Side-chain edits in a nanobody designed against an antitoxin domain

The target is an antitoxin Xre/MbcA/ParS-like toxin-binding domain-containing protein, or one domain of it, with this sequence: MSMQDMYLSAFKQEHWDTFVELFDEWYATLPTEWKEEARLRGIPEDIGRVLLCEMKDSALKWIEKKVPALGDQSPASYLETEEGTNALRAAILRMPR

The site is largely helical, with some loop residues, and mixes hydrophobic and charged side chains. The binder is a 123-residue nanobody that starts from this sequence: EVQLVESGGRLVRTGGSLRLSCAASGFTVSNAGMGWFRQAPGKEREVVAAIFWGSGITWHADFVKGRFTISRDNAKNTVYLQMNSLKPEDTAVYYCAAVARVDEDSDDWKKYWGQGTQVTVSS

The two are predicted to dock like this:
């Protein structure tokens, strides 16, 4: 079972939706240019909300880096499929920071 | 049970400094996203600064950059807001907030709020 498969099996939409909403006030204050860059790179808006709040513009570099918690794959590689995207959402909820 | 207790708010003159403290219990501050918010009478609550997780990446709103600094002391499980060059428009109730897991093994996260501490800046 791949790391993506393990995260996908744990994914619950209600946990993700609740988590994303917790960042609404912080996201509203972020620079518009960060939000635009994330959108232009094809990062889903909900994922972008969380990552930009947590990491500032470093999120844009992190999306391309191989990450041990993702089985040494990049978040960008997860985003190539809908299942991988949900796996990334689950990973974001669980990763130690 | 999760608790956030702010302290340090008081009356100060324009140009003065204050340090606010937020003592946390029921969770570890380095495992949480911690922030300071403020709300002035008749205005919406706004985020002032944040410090996130173990990395401790900090974030400050543009209107306080260069004047306010968030920090934390993991040994005391406490977050601070150092406020310098205070202006009358900084007058507000300041709230500590946390985004933390409900339980250590949970995918369930919540936002918790302190009761607030009043900062008043006189002209």
């Amino acid at each position: 079972m791949s790391m993506q498969d393990m995260y996908l099996s744990a994914f619950k939409q209600e946990h993700w939706d609740t988590f994303v909403e917790l960042f609404d006030e912080w996201y509203a204050t972020l620079p518009t240019e960060w939000k635009e860059e994330a959108r232009l790179r094809g990062i889903p808006e909900d994922i972008g909300r969380v990552l930009l709040c947590e990491m500032k513009d470093s999120a844009l570099k992190w999306i391309e880096k191989k990450v041990p918690a993702l089985g040494d794959q990049s978040p960008a590689s997860y985003l190539e499929t809908e299942e991988g995207t949900n796996a990334l959402r689950a990973a974001i909820l669980r990763m130690p920071r | 049970e999760v608790q956030l207790v702010e302290s340090g708010g008081r009356l100060v003159r324009t140009g003065g400094s204050l340090r606010l403290s937020c003592a946390a219990s029921g969770f570890t501050v380095s495992n949480a996203g911690m922030g300071w918010f403020r709300q002035a009478p008749g205005k919406e609550r706004e985020v002032v600064a944040a410090i996130f997780w173990g990395s401790g990446i900090t974030w400050h709103a543009d209107f306080v950059k260069g004047r306010f600094t968030i920090s934390r002391d993991n040994a005391k499980n406490t977050v601070y807001l150092q406020m310098n060059s205070l202006k009358p428009e900084d007058t507000a109730v300041y709230y500590c907030a946390a985004v933390a897991r409900v339980d250590e093994d949970s995918d369930d996260w919540k936002k918790y709020w302190g009761q607030g501490t009043q900062v008043t800046v006189s002209s």

All structures and binding outcomes described here come from computational prediction, not from measurement. Numbering runs sequentially along each chain and follows no antibody scheme. Each trial edits the best design so far, called the parent.

Trial 1 makes R101->L/D107->K in CDR3. Binder R101 hydrogen bonds to the backbone of target L93 and R94, while binder D107 lies against target H15 and L93 and forms a salt bridge with R94. For this variant, the predicted strength of binding shrinks sharply. No reliable pose emerges, plausibly because leucine cannot supply the side-chain hydrogen bonds and lysine brings a like charge to target R94.

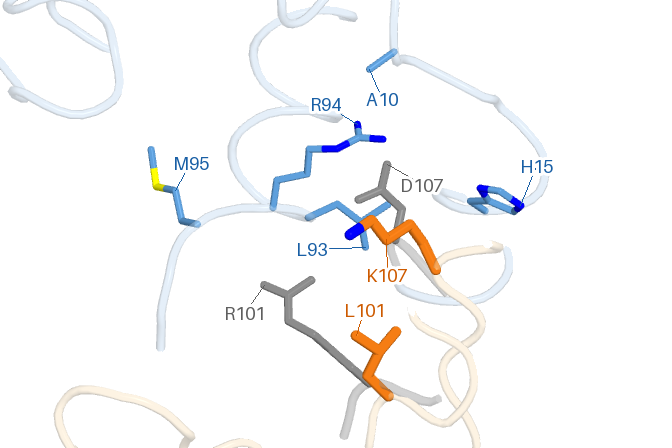
Binder edits D107->K and R101->L, with old side chains in gray, new ones in orange, and target residues including H15, L93 and R94 in blue. Dashes in these pictures mark polar contacts in a single prediction; the description keeps to bonds found in a majority of the models.

Trial 2 makes W53->R/R101->K. Binder W53, in CDR2, hydrogen bonds to target E54 and rests against R97, which also lies near binder R101. The bottom line is poorer predicted binding. The complex is not placed with confidence; trading an aromatic ring for another positive charge near target R97 may contribute.

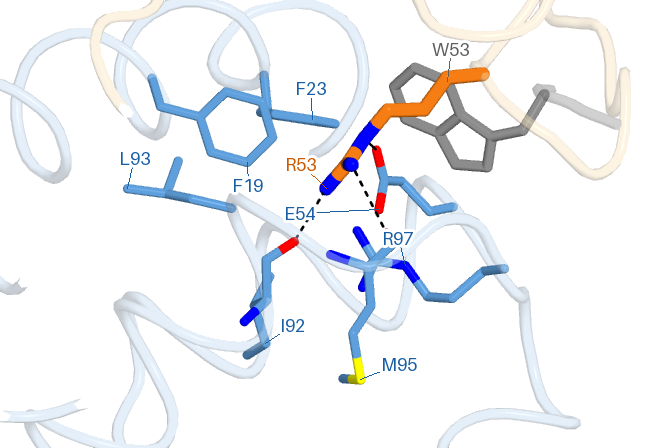
Binder edit W53->R with target F19, F23, E54 and R97.

Trial 3 makes I57->N/V99->I. Binder I57, in CDR2, touches target K56, and binder V99, in CDR3, touches target L22 and W26. Relative to the parent, the variant is predicted to be a better binder, and both edits are carried forward. Binder N57 hydrogen bonds to the backbone of target E54, while I99 extends its packing to target F23. Either the new polar contact or a better-filled hydrophobic patch could explain the gain.

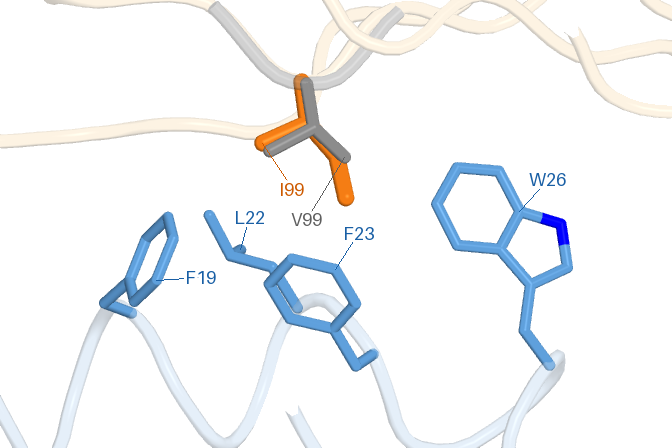
Binder edit V99->I with target F19, L22, F23 and W26.

Trial 4 makes D108->S/K110->I/K111->W in CDR3. Binder D108 meets target H15, K110 grazes target L22, and K111 bonds to that leucine's backbone and pairs with target E25. The computed change in binding is a large decrease. With no dependable pose, the cause is uncertain, although tryptophan may be too bulky at position 111.

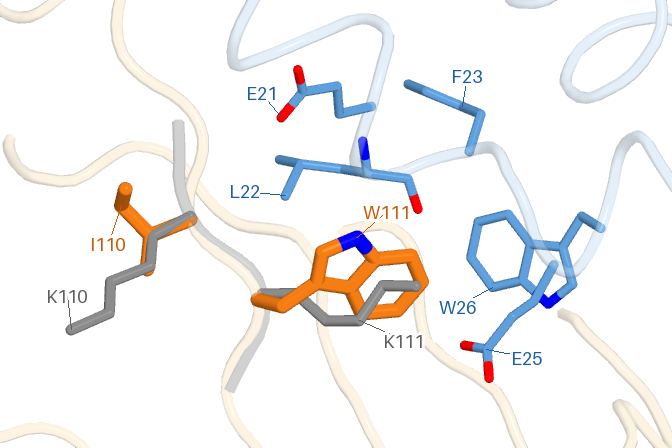
Binder edits K111->W and K110->I, laid onto the parent's pose, with target L22, E25 and W26.

Trial 5 makes T58->Q/W109->K. Binder T58, in CDR2, bonds through its backbone to target K56, and binder W109 lies against target F19 and R97. The edits are predicted to strongly disfavor complex formation, and the binder finds no settled position. A backbone bond should tolerate many side chains, so suspicion falls on replacing the ring beside target F19 with a charge.

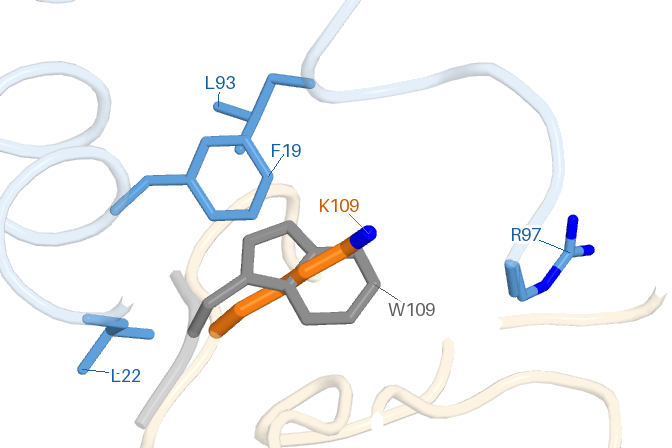
Binder edit W109->K with target F19, L22, L93 and R97.

Trial 6 makes F52->R/K111->D. Binder F52, in CDR2, covers target W26, C53 and E54, while binder K111 forms the salt bridge with target E25. The modelled strength of binding falls steeply. No trustworthy contacts can be read, but arginine probably suits this largely nonpolar spot poorly, and aspartate could repel target E25.

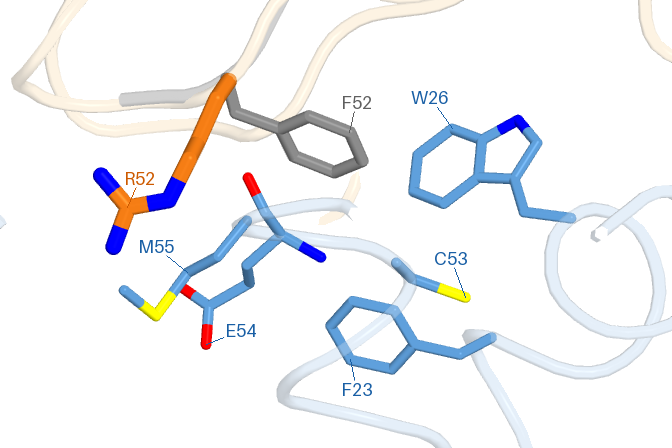
Binder edit F52->R, laid onto the parent's pose, with target F23, W26, C53 and E54.

Trial 7 makes W53->M/T58->A. Binder W53 contacts target F23, E54 and R97, and binder T58 has its backbone bond to target K56. On balance, predicted binding is about the same, and the parent stays. Binder M53 keeps only the contact with target R97, and A58 has no consistent partner. Neither the tryptophan's hydrogen bond nor the threonine therefore appears essential.

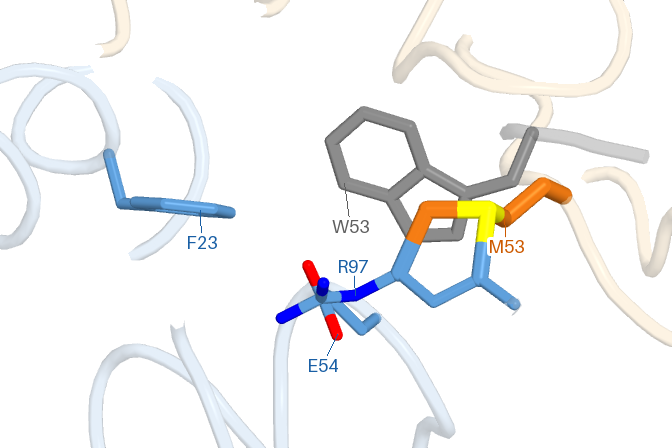
Binder edit W53->M with target F23, E54 and R97.

Trial 8 makes D108->Y/W109->R. Binder D108 sits against target H15, and W109 against target F19 and R97. Compared with the parent, this is expected to be a far poorer binder. Its pose is unresolved. As in trial 5, a positive side chain replaces the ring between a phenylalanine and an arginine of the target, which may both cost packing and add repulsion.

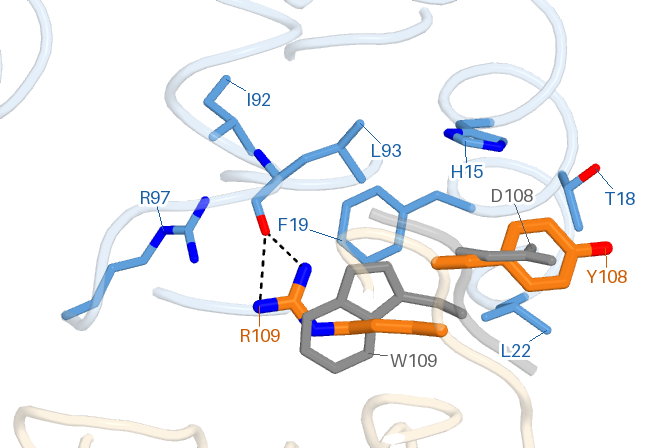
Binder edits W109->R and D108->Y with target H15, F19, L93 and R97.

Trial 9 makes A50->I/F52->M/K111->Y. Binder A50 and F52, both in CDR2, adjoin target W26, while binder K111 engages target L22 and E25. Predicted binding shows a large decrease, with no convincing arrangement of the chains. Larger side chains at positions 50 and 111 might crowd the target helix, but the three effects cannot be separated.

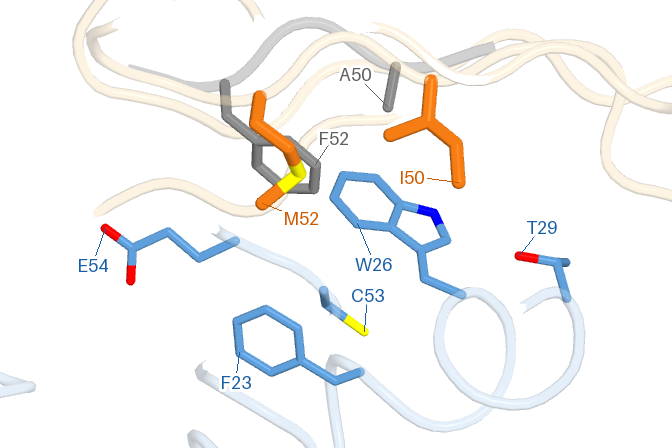
Binder edits F52->M and A50->I with target F23, W26, T29 and C53.

Trial 10 makes W109->F/K111->L, replacing the binder's ring against target F19 and R97 and its lysine paired with target E25. The prediction is that this favors complex formation, and the variant becomes the parent. Binder F109 nestles against target F19 and L93, and L111 against target W26. Binder V47 also gains contact with target E25, and W53 with target F19. Compact hydrophobic packing seems to more than repay the lost salt bridge, though neither edit is tested alone.

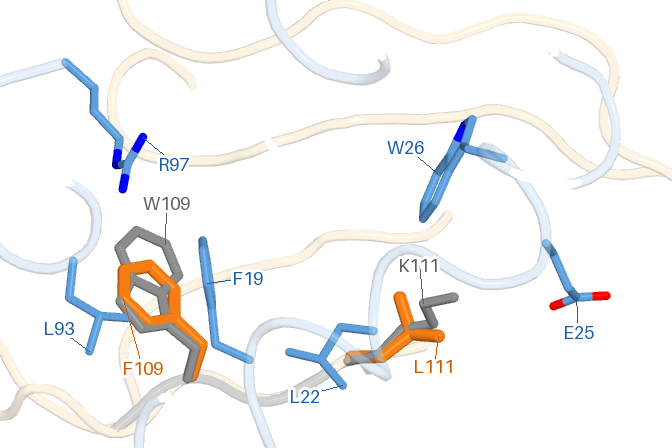
Binder edits W109->F and K111->L with target F19, E25, W26 and L93.

Trial 11 makes S30->Y/I99->L. Binder S30, in CDR1, only brushes target R97, whereas binder I99 fits against target L22, F23 and W26. The expected strength of binding shrinks greatly, and the docking becomes uncertain. Leucine branches farther from the backbone than isoleucine or valine and may fit the patch badly, or the much larger tyrosine may interfere.

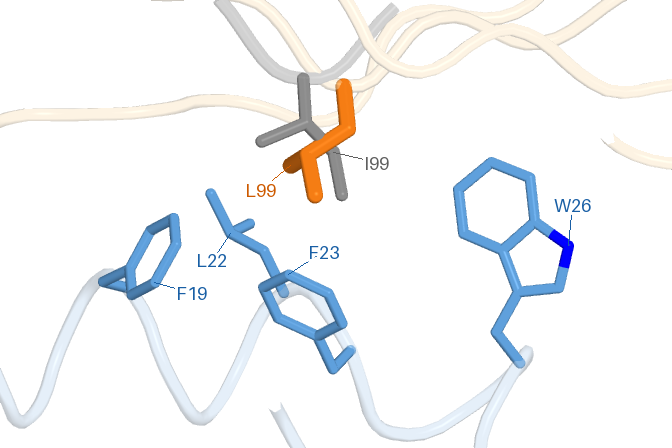
Binder edit I99->L with target F19, L22, F23 and W26.

Trial 12 makes R101->W/K110->V. Binder R101 donates a hydrogen bond to the backbone of target L93, and K110 has marginal contact with target L22. The upshot is much poorer predicted binding, without a reliable pose. Since the lysine contributes little contact, losing arginine's long reach to the target backbone is the likelier cause.

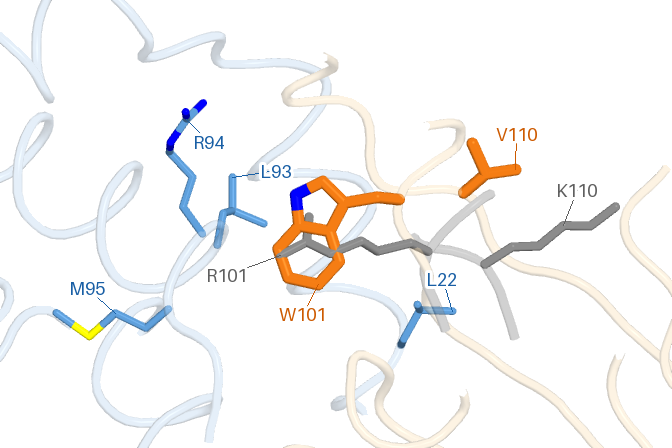
Binder edits R101->W and K110->V with target L22, L93, R94 and M95.

Trial 13 makes W59->H/I99->V/L111->F. Binder W59, in CDR2, covers target T29 and L30, while binder I99 and L111 both meet target W26. Relative to the parent, the edits give a far poorer binder in the prediction. No clear complex is obtained. Smaller residues at 59 and 99 may thin the packing, and a ring at 111 again accompanies a loss, as in trials 4 and 9.

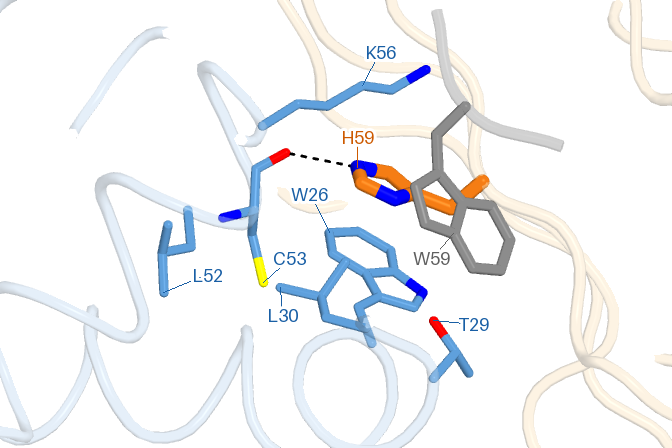
Binder edit W59->H with target W26, T29, L30 and K56.

Trial 14 makes I99->V/F109->Y. Binder I99 contacts target L22, F23 and W26, and binder F109 contacts target F19 and L93. The pair is expected to strongly disfavor complex formation, and it yields no credible pose. Valine is tolerated in the starting design, which hints that tyrosine's hydroxyl is unwelcome among nonpolar neighbors, although reduced packing at 99 may add to the loss.

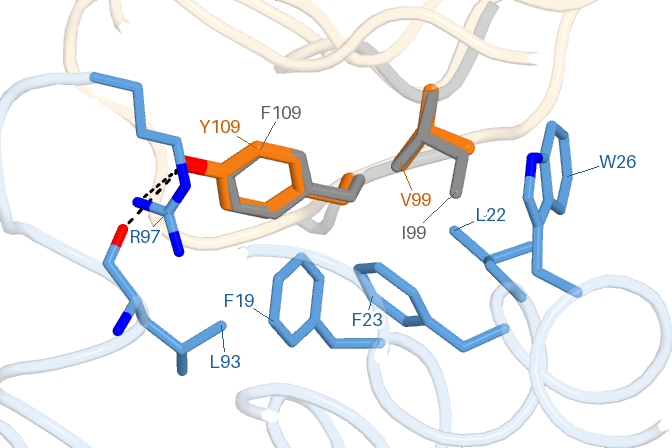
Binder edits F109->Y and I99->V with target F19, L22, F23, W26 and L93.

Trial 15 makes A50->G/G54->Y in CDR2. Binder A50 rests on target W26, and G54 lightly touches target R97. For this variant, the computed strength of binding declines. Binder Y54 forms a backbone-to-backbone hydrogen bond with target R97, but G50 scarcely reaches target W26. Binder V47, F52 and L111 also lose contact with target E25, F23 and W26, respectively. The alanine's methyl group may help seat this surface, though the tyrosine could also shift it.

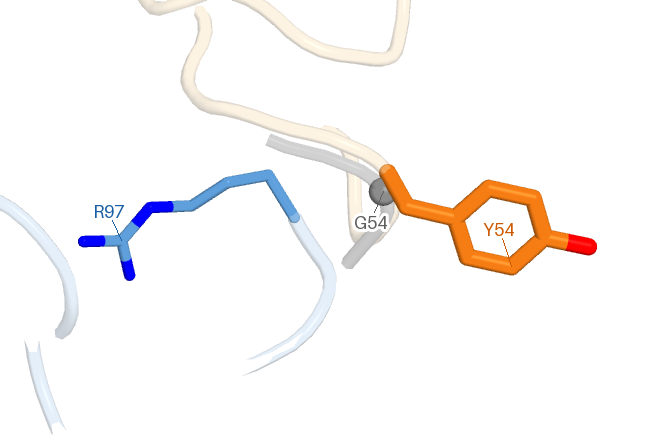
Binder edit G54->Y with target R97.

Trial 16 makes F52->M/T58->Y/D108->R. Binder F52 touches target F23, W26, C53 and E54, T58 bonds to target K56, and D108 just reaches target H15. The overall result is improved predicted binding, and all three edits are kept. Binder M52 retains the phenylalanine's partners except target C53, Y58 preserves the backbone bond, and R108 lies against target H15. Binder R101 gains a hydrogen bond to the backbone of target M95, while W53 loses target F19 and D107 loses its salt bridge with target R94. A small resettling of the interface may underlie the gain, which cannot be assigned to one edit. Methionine's acceptance here also points to the other two edits as the trouble in trial 9.

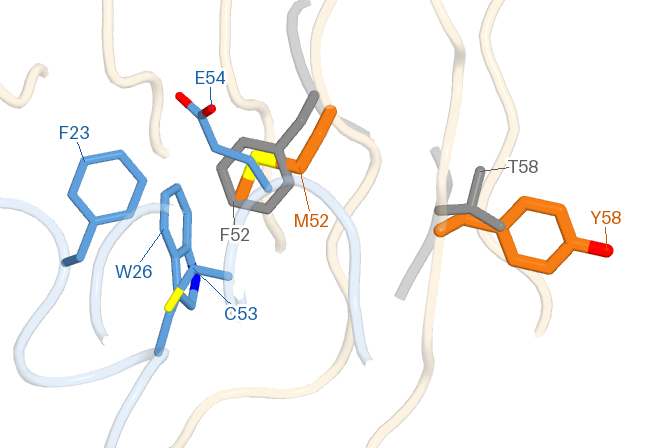
Binder edits F52->M and T58->Y with target F23, W26, C53 and E54.

Trial 17 makes M52->R/R101->K/R108->D. Binder M52 adjoins target F23, W26 and E54, R101 bonds to the backbone of target L93 and M95, and R108 meets target H15. Against the parent, the variant is modelled as a far poorer binder. It adopts a different pose, in which binder R52 bonds to the backbone of target R41 and pairs with target E64, K101 has no steady partner, and D108 grazes target K61. The new salt bridge probably reflects a binder that no longer fits its original site.

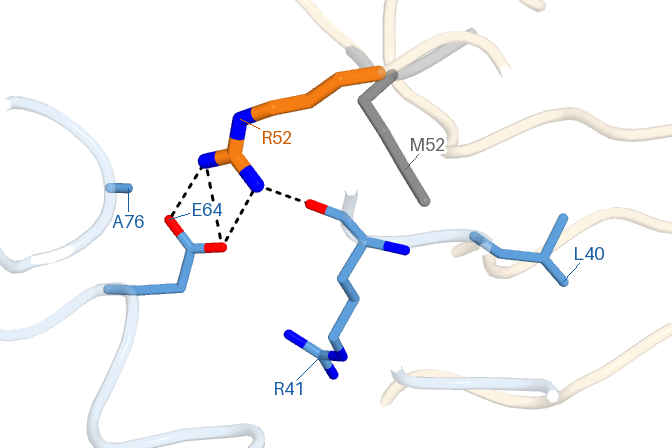
Binder edit M52->R, with the parent laid onto the new pose, beside target L40, R41, E64 and A76.

The best design overall is that of trial 16, which carries F52->M/I57->N/T58->Y/V99->I/D108->R/W109->F/K111->L. It is predicted to bind far better than the start, through a confidently modelled interface. Its sequence is: EVQLVESGGRLVRTGGSLRLSCAASGFTVSNAGMGWFRQAPGKEREVVAAIMWGSGNYWHADFVKGRFTISRDNAKNTVYLQMNSLKPEDTAVYYCAAIARVDEDSDRFKLYWGQGTQVTVSS

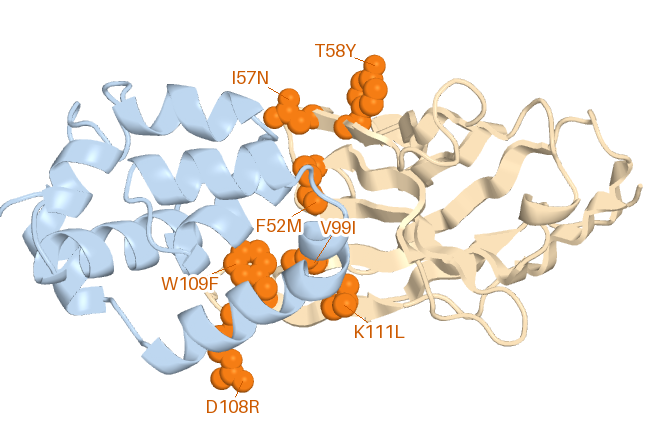
The whole final complex, with the target in pale blue, the binder in pale orange, and side chains that differ from the start as orange spheres.

Taken together, the predictions favor close hydrophobic packing over target F19, L22, F23 and W26. On the binder, this means isoleucine at 99, phenylalanine at 109, methionine or phenylalanine at 52 and alanine at 50, with W59 and the framework residues F37 and V47 also surrounding target W26. Around this core, they favor arginine at 101 to reach the backbone of target L93 and M95, and D107 and R108 against target H15. Binder R45 pairs with target E25, while positions 54 and 58 bond through their backbones, the latter accepting quite different side chains. Position 53 accepts tryptophan or methionine. Binder N57 and L111 arrive with predicted gains but are not among the main final contacts.

The predictions disfavor a positive charge at binder positions 52, 53 or 109, tyrosine at 109, leucine at 99, an aromatic ring at 111, and every tested replacement of A50 or R101. Because all edits come in combination, these are patterns and not isolated effects. Two of the predicted gains each give up a salt bridge, which suggests that this target rewards well-fitted nonpolar side chains and hydrogen bonds to its backbone more than any one charge pair.